# Mutations in an antibody Fv directed at transcription elongation factor 1 homolog

The target is a metazoan transcription elongation factor 1 homolog.

Target sequence: MGQRKSKPKPPPKKKMTGILETQFTCPFCNHEKSCDVKMDRARNTGVISCTVCLEDFQTPIKCQSESVDVYSDWIDAFEAANQ

Starting Fv, numbered sequentially along each chain (H: marks heavy-chain residues, L: light-chain residues, and target residues have no prefix): VH: QVQLVESGPALVKPTQTLTLTCSFSGFSLSDSDLIISWIRQPPGKALEWLALIYSYDIKEYSSSLKTRLTISKDTSKSQVVLTMTNMDPVDTATYYCARIEKYREEGSVAFDLWGRGTLVTVSS VL: QPVLTQPPSASGTPGQRVTISCSGSSSFPSDYSASWYQQVPGTAPKLLIYGNSNRPSGVPDRFSGSKSATSASLAISGLQSEDEADYYCAATGTSDGNTIVFGGGTKLTVL

Folding the sequences together gives this model.
């Protein structure tokens, strides 16, 4: 990475601490845009919950993990439990 | 015998911080499905939801009161604690803690267990 | 802001059937699930109905619930004097509002 002039930053995304994300569909109740993800990087833990049916899930995360990775783990766990 | 018991001051002066404790018996804070909530009811008025906490420290707050509320748990004492800052006479109410049960077959929730409530009066 | 609207009062005579409505504002999804609570004056609320129509153990079958679209209903058949109480509906809200919303409550008088 040289000392080149960088292009303008994109607008901030809603991945900040304390801001609830609702873009995911809950696997239990199927409500769209109902799931909130919180990333606890100090404990390497991601948690997700549905604001409608209050189901929740916790999974380990890595420093590069994103909210979608927590959701994907939840879907995998849900599918495994319902086979 | 499963129960919830609220405790805290009966009288609070305006601007003070209220601290309420919900103590459980007959079930465990380590239950991964446990959700505890606070609800208040001003005298002669409707129930108002305040906050909830999951076993894994996921917390939700009433949108109109969230800047004044903090919910936390103390696993070693089997307690959930609510603090509410900057109390005002309009905050005079009976404060309840309650358990939220998840009805997975239905995809629904409800408050299946309530404490008896504790009256908090805010006066000058 | 999600809102659940109930009539402020209802009344009936012993043996009658009474219904209490609970209407969700347009910000609720049409398939929200309602719960119902009875509160005898001076006591804590007690769960009567969950998931629109299900009774927990210990609730008499003369209490029933139903829901269509944005409107939930509690029915009490064979009305008794001990049914004189306040009745609240509740539901989960939306992601941009309160997680839990209570209705304004209905005071039921048994004449």
């Amino acid at each position: 990475m040289g000392q080149r002039k960088s292009k303008p930053k994109p607008p901030p995304k809603k991945k900040m601490t304390g801001i609830l994300e609702t873009q995911f569909t809950c696997p239990f109740c199927n409500h769209e845009k109902s799931c909130d993800v919180k990333m606890d990087r100090a404990r390497n833990t991601g948690v997700i919950s549905c604001t409608v049916c209050l189901e929740d899930f916790q999974t380990p995360i890595k420093c590069q993990s994103e909210s979608v990775d927590v959701y994907s783990d939840w879907i995998d766990a849900f599918e495994a439990a319902n086979q | 015998q499963v129960q919830l018991v609220e405790s805290g001051p009966a009288l609070v002066k305006p601007t003070q911080t209220l601290t309420l404790t919900c103590s459980f018996s007959g079930f465990s804070l380590s239950d991964s499905d446990l959700i505890i909530s606070w609800i208040r009811q001003p005298p002669g008025k409707a129930l108002e939801w305040l906050a909830l906490i999951y076993s894994y420290d996921i917390k939700e707050y009433s949108s109109s009161l969230k800047t004044r509320l903090t919910i936390s748990k103390d696993t070693s004492k089997s307690q959930v604690v609510l603090t509410m800052t900057n109390m005002d006479p309009v905050d005079t109410a009976t404060y309840y803690c309650a358990r939220i049960e998840k009805y997975r077959e239905e995809g629904s929730v409800a408050f299946d267990l309530w404490g008896r409530g504790t009256l908090v009066t805010v006066s000058s | 802001q999600p809102v659940l609207t109930q009539p402020p009062s209802a009344s009936g005579t012993p043996g009658q059937r009474v219904t209490i409505s609970c209407s969700g504002s347009s910000s609720f999804p049409s398939d929200y699930s309602a719960s119902w609570y009875q509160q005898v004056p001076g006591t804590a609320p007690k769960l009567l109905i969950y998931g629109n129509s299900n009774r927990p153990s210990g609730v008499p079958d003369r209490f029933s619930g139903s829901k269509s679209a944005t409107s939930a209903s509690l029915a009490i058949s064979g009305l008794q004097s001990e049914d004189e109480a306040d009745y609240y509906c509740a539901a989960t809200g939306t992601s941009d509002g309160n997680t839990i919303v209570f209705g304004g409550g209905t005071k039921l008088t048994v004449l």

All structures and effects on binding described here come from computation, and none has been measured.

## Trial 1: L:Y32R

L:Y32R is predicted to improve binding over the starting design and becomes the baseline. The tyrosine in CDR-L1 makes no consistent contact with the target, whereas arginine lies against V52 in a target loop. Elsewhere, H:R104 gains contact with F28, and L:T92 with L54. The long, flexible arginine probably helps by reaching a nonpolar surface that the rigid ring leaves unused.

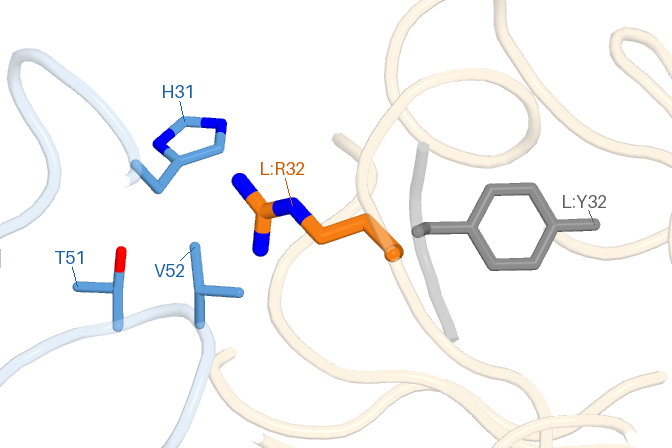
L:Y32R near target H31, T51 and V52, with the old binder laid onto the new pose, the old side chain gray, the new one orange and target residues blue. Throughout, dashed lines are the polar contacts of just the one model drawn; the discussion ignores those that don't recur across predictions.

## Trial 2: H:I100M + L:R32L

H:I100M + L:R32L is predicted to destabilize the complex severely, and the baseline is kept. In the baseline, H:I100 of CDR-H3 rests on L54 and L:R32 on V52. The variant cannot be placed reliably on the target, so its contacts are unknown. Both replacements are hydrophobic, which suggests that nonpolar character alone is not enough, but their effects cannot be separated.

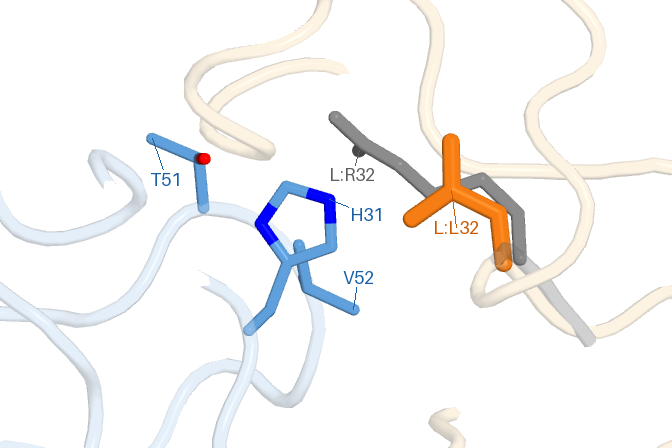
L:R32L beside target H31, T51 and V52, with the variant laid onto the earlier design's pose.

## Trial 3: H:G107V + L:R32L

The variant carrying H:G107V + L:R32L is predicted to bind worse and is set aside. H:G107 in CDR-H3 only grazes C53, while valine sits against C29. Leucine at L:32 still meets V52, but the H:R104 contact with F28 and the L:T92 contact with L54 disappear. Since both arrived with L:R32, arginine may help seat the wider interface, although the valine could also be responsible.

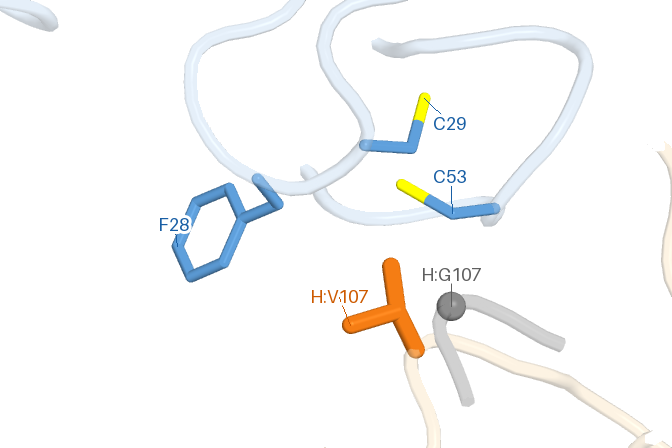
H:G107V with target F28, C29 and C53.

## Trial 4: H:E105P + L:T92V

H:E105P + L:T92V is predicted to impair binding, so neither mutation is retained. H:E105 in CDR-H3 has no lasting target contact, and proline merely brushes F28. In CDR-L3, valine preserves the packing of L:T92 against V52 and L54 but lacks the hydroxyl for its hydrogen bond to the V52 backbone. That lost bond is a plausible cost, as is a proline restricting the shape of CDR-H3.

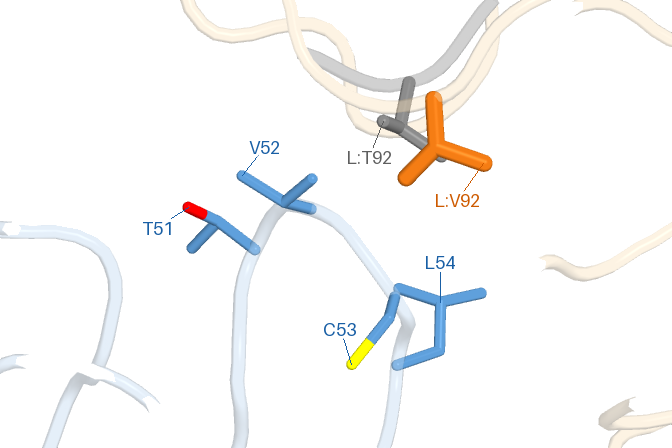
L:T92V among target T51, V52, C53 and L54.

## Trial 5: L:R32S + L:G93Y

With L:R32S + L:G93Y, the Fv is predicted to bind far worse, and the baseline stands. Before the change, L:R32 covers V52 and L:G93 of CDR-L3 lightly touches T51. The variant has no dependable binding pose. Serine may be too short to reach V52, and tyrosine may crowd a place suited to glycine, but neither idea can be checked against contacts.

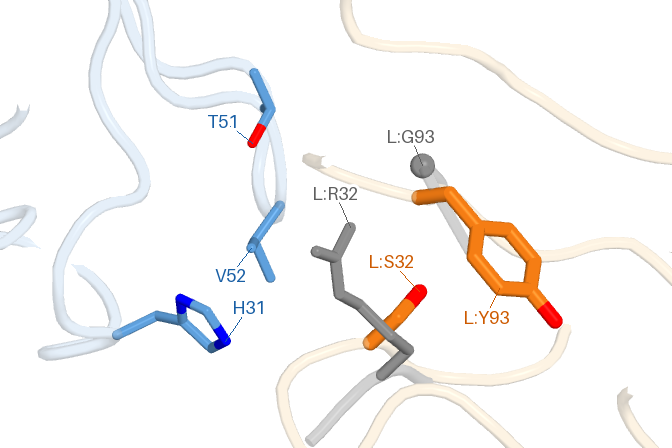
L:R32S + L:G93Y near target H31, T51 and V52, with the variant laid onto the earlier design's pose.

## Trial 6: H:R104Y + L:R32K

H:R104Y + L:R32K is predicted to impair binding greatly and is discarded. The baseline's H:R104, in CDR-H3, leans on F28 and E55 and forms a salt bridge with the latter, which tyrosine cannot do. Lysine keeps the charge at L:32, next to V52, but lacks arginine's flat guanidinium group. The variant's placement is too uncertain to show which difference matters.

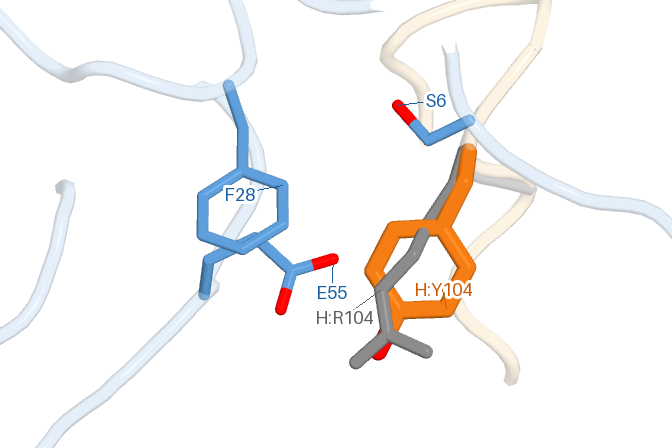
H:R104Y with target S6, F28 and E55, the variant laid onto the earlier design's pose.

## Trial 7: H:Y54K

H:Y54K is predicted to stabilize the complex, giving a new baseline. The CDR-H2 tyrosine lies against L54 and D56 on a target strand. Lysine stays against D56, adds a salt bridge to it, and donates hydrogen bonds to S49 and the L54 backbone. An amino group suits this cluster of oxygen atoms, which likely explains the gain even though L:D31 loses its packing with target H31 and L:T92 with L54.

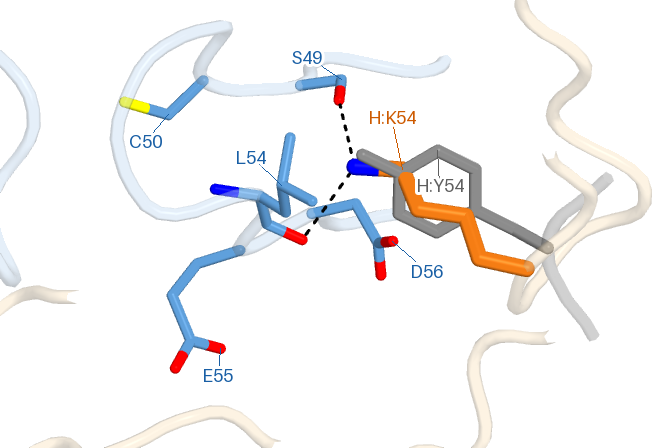
H:Y54K with target S49, C50, L54, E55 and D56.

## Trial 8: H:L52Y

H:L52Y is predicted to leave binding essentially unchanged and is not carried forward. Leucine at this CDR-H2 position scarcely reaches L54, while the larger tyrosine makes fuller contact. However, H:E60 now sits close to the similarly charged D36. The repulsion may offset the packing, or L54, already met by other binder residues, may have little more to offer.

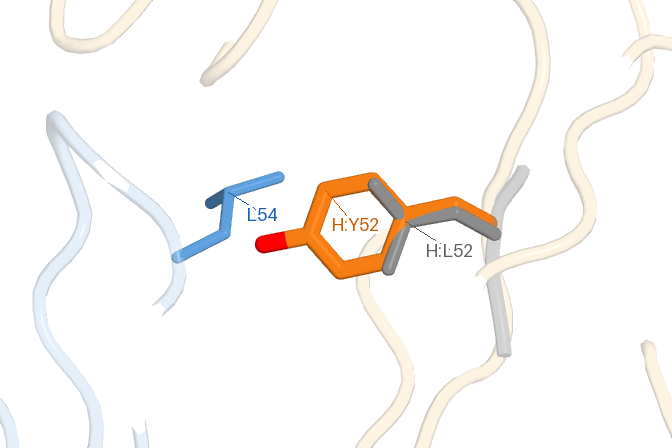
H:L52Y beside target L54.

## Trial 9: H:S55Y + H:Y56F

The CDR-H2 pair H:S55Y + H:Y56F is predicted to destabilize the complex and is rejected. H:S55 hydrogen-bonds to D56, whereas tyrosine there finds no stable partner. Phenylalanine at H:56 keeps the original ring's contacts with D56, F57 and Q58 but loses V47. Although H:K54 gains packing with L54, the weaker hold on the target strands probably outweighs it, and either mutation could contribute.

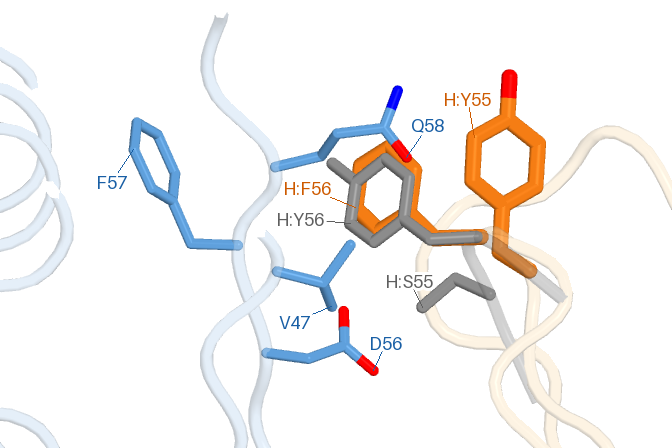
H:S55Y + H:Y56F with target V47, D56, F57 and Q58.

## Trial 10: H:S55E

H:S55E is predicted to bind about as well as the baseline, which remains in place. Glutamate trades serine's hydrogen bond to D56 for packing against it, bringing negative charges together. L:D31 also regains contact with target H31. The added contacts may balance the repulsion, and the serine's hydrogen bond appears dispensable.

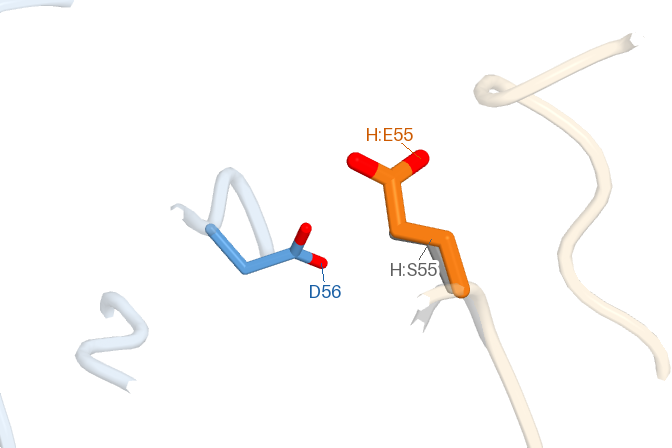
H:S55E next to target D56.

## Trial 11: H:I58Y + H:R104K

H:I58Y + H:R104K is predicted to impair binding and is not adopted. H:I58 in CDR-H2 contacts V47 and D56, while tyrosine leaves D56 and spans K38, V47 and S49. H:K59 gains a backbone hydrogen bond to K38, but H:E60 approaches the like charge of D36. Lysine at H:104 only skims E55, without arginine's salt bridge or F28 contact. These losses and the repulsion may together exceed the gains.

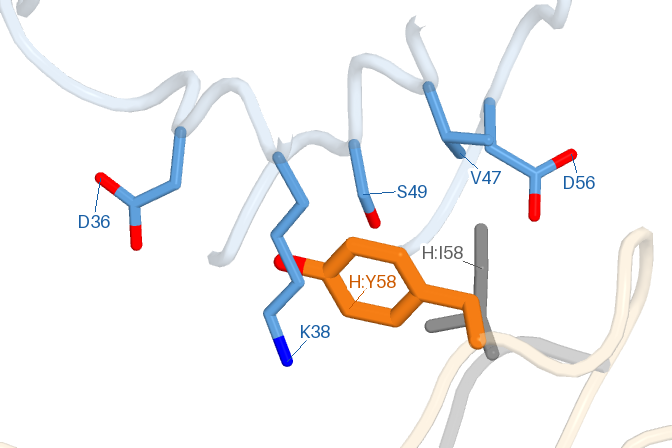
H:I58Y with target D36, K38, V47, S49 and D56.

## Trial 12: H:G107S + L:T99I

The Fv with H:G107S + L:T99I is predicted to bind better, and both mutations enter the baseline. H:G107 has only glancing contact with C29 and C53. Serine settles against C29, as valine did earlier, and also hydrogen-bonds to the F28 backbone, which valine's side chain cannot do. In CDR-L3, isoleucine turns the faint contacts of L:T99 with T51 and L54 into proper packing. Each change plausibly fills unused space, and neither can be credited alone.

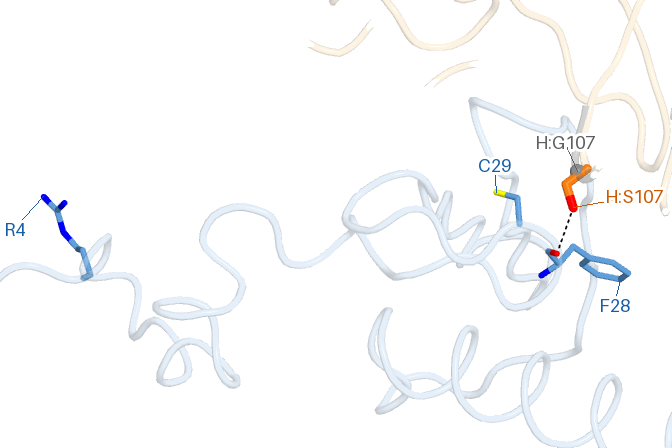
H:G107S with target R4, F28 and C29.

## Trial 13: H:K54R + H:Y56F

H:K54R + H:Y56F is predicted to destabilize the complex, leaving the baseline as it is. Arginine keeps lysine's hydrogen bonds to S49 and the L54 backbone, adds one to the C50 backbone and rests on L54, but gives up the salt bridge and packing with D56. H:S55 also loses its bond to D56, and H:E60 nears D36. Phenylalanine retains the contacts of H:Y56 with V47, D56, F57 and Q58. Poorer engagement of D56 is thus a likely cause, though H:Y56F is never tested alone.

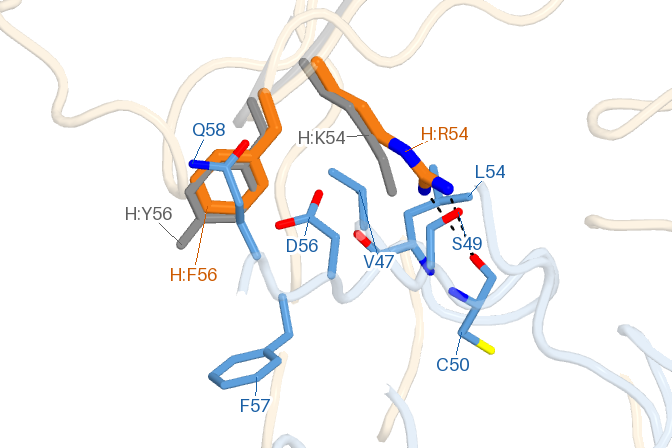
H:K54R + H:Y56F with target V47, S49, C50, L54, D56, F57 and Q58.

## Trial 14: L:T92I + L:G93H

L:T92I + L:G93H is predicted to bind worse and is dropped. Isoleucine loses threonine's hydrogen bond to the V52 backbone and makes only marginal contact with T51 and V52. Histidine at L:93 lacks even glycine's light touch on those residues. As with L:T92V, removing the hydroxyl accompanies a poorer prediction, though added bulk may also keep CDR-L3 from approaching closely.

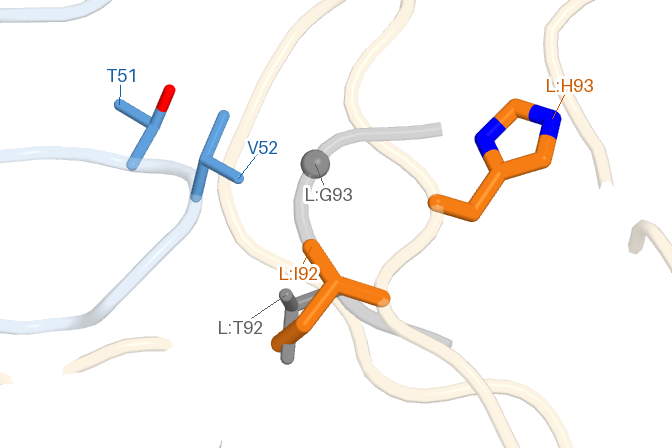
L:T92I + L:G93H beside target T51 and V52.

## Trial 15: H:S55R + H:E106D

H:S55R + H:E106D is predicted to improve binding and becomes the baseline. Arginine replaces serine's hydrogen bond to D56 with packing and a salt bridge, and H:K54 gains contact with L54. Neither glutamate nor aspartate at H:106 in CDR-H3 holds a target contact. The gain comes despite H:R104 losing its packing and salt bridge with E55, and H:D33 nearing the like charges of E55 and D56. Arginine offers the reach of glutamate with a complementary charge, making it the likelier contributor, but an indirect effect of H:E106D cannot be excluded.

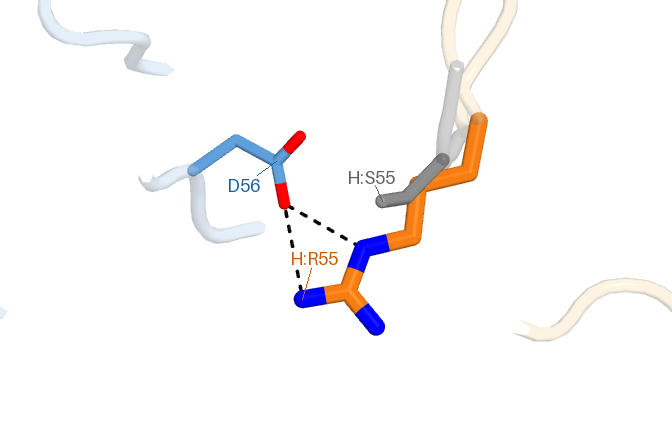
H:S55R next to target D56.

## The final design

The best design overall carries H:Y54K + H:S55R + H:E106D + H:G107S + L:Y32R + L:T99I. It is predicted to bind far better than the starting Fv, with a confidently modelled interface.

Final sequence: VH: QVQLVESGPALVKPTQTLTLTCSFSGFSLSDSDLIISWIRQPPGKALEWLALIKRYDIKEYSSSLKTRLTISKDTSKSQVVLTMTNMDPVDTATYYCARIEKYREDSSVAFDLWGRGTLVTVSS VL: QPVLTQPPSASGTPGQRVTISCSGSSSFPSDRSASWYQQVPGTAPKLLIYGNSNRPSGVPDRFSGSKSATSASLAISGLQSEDEADYYCAATGTSDGNIIVFGGGTKLTVL

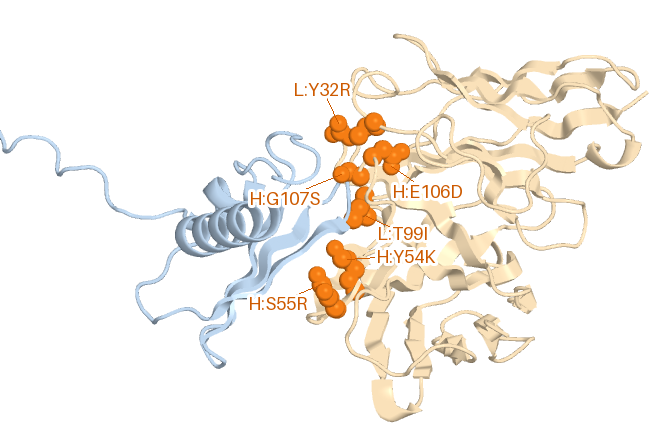
The whole final complex, with the target pale blue, the binder pale orange and the side chains that differ from the start as orange spheres.

## What the predictions favor against this target

The predictions favor positive side chains facing the acidic E55 and D56. Lysine at H:54 pairs with D56 while bonding to S49 and the L54 backbone, arginine at H:55 also pairs with D56, and H:K102 pairs with E55. Beside these charges, H:I35, H:I100 and H:V109 supply aliphatic packing around L54, while H:Y56 and H:I58 cover the strand surface around V47 and D56.

On the target loops, small hydroxyl-bearing residues suit the exposed backbone, with H:S107 bonding to F28 and L:T92 to V52. L:I99 adds packing on T51. Arginine is favored at L:32, where it rests on V52 and, in the final model, hydrogen-bonds to target H31.

The changes to avoid are inferred from paired mutations and so are tentative: replacing L:R32 or H:R104, removing the hydroxyl at L:92 or H:56, and placing a ring at L:93. Charge alone is a poor guide, since every variant that exchanges lysine and arginine is predicted to bind worse. Acidic residues near D36, E55 and D56 are tolerated but show no predicted benefit. Extra contact appears most useful where it meets an available charge or backbone group without displacing existing interactions.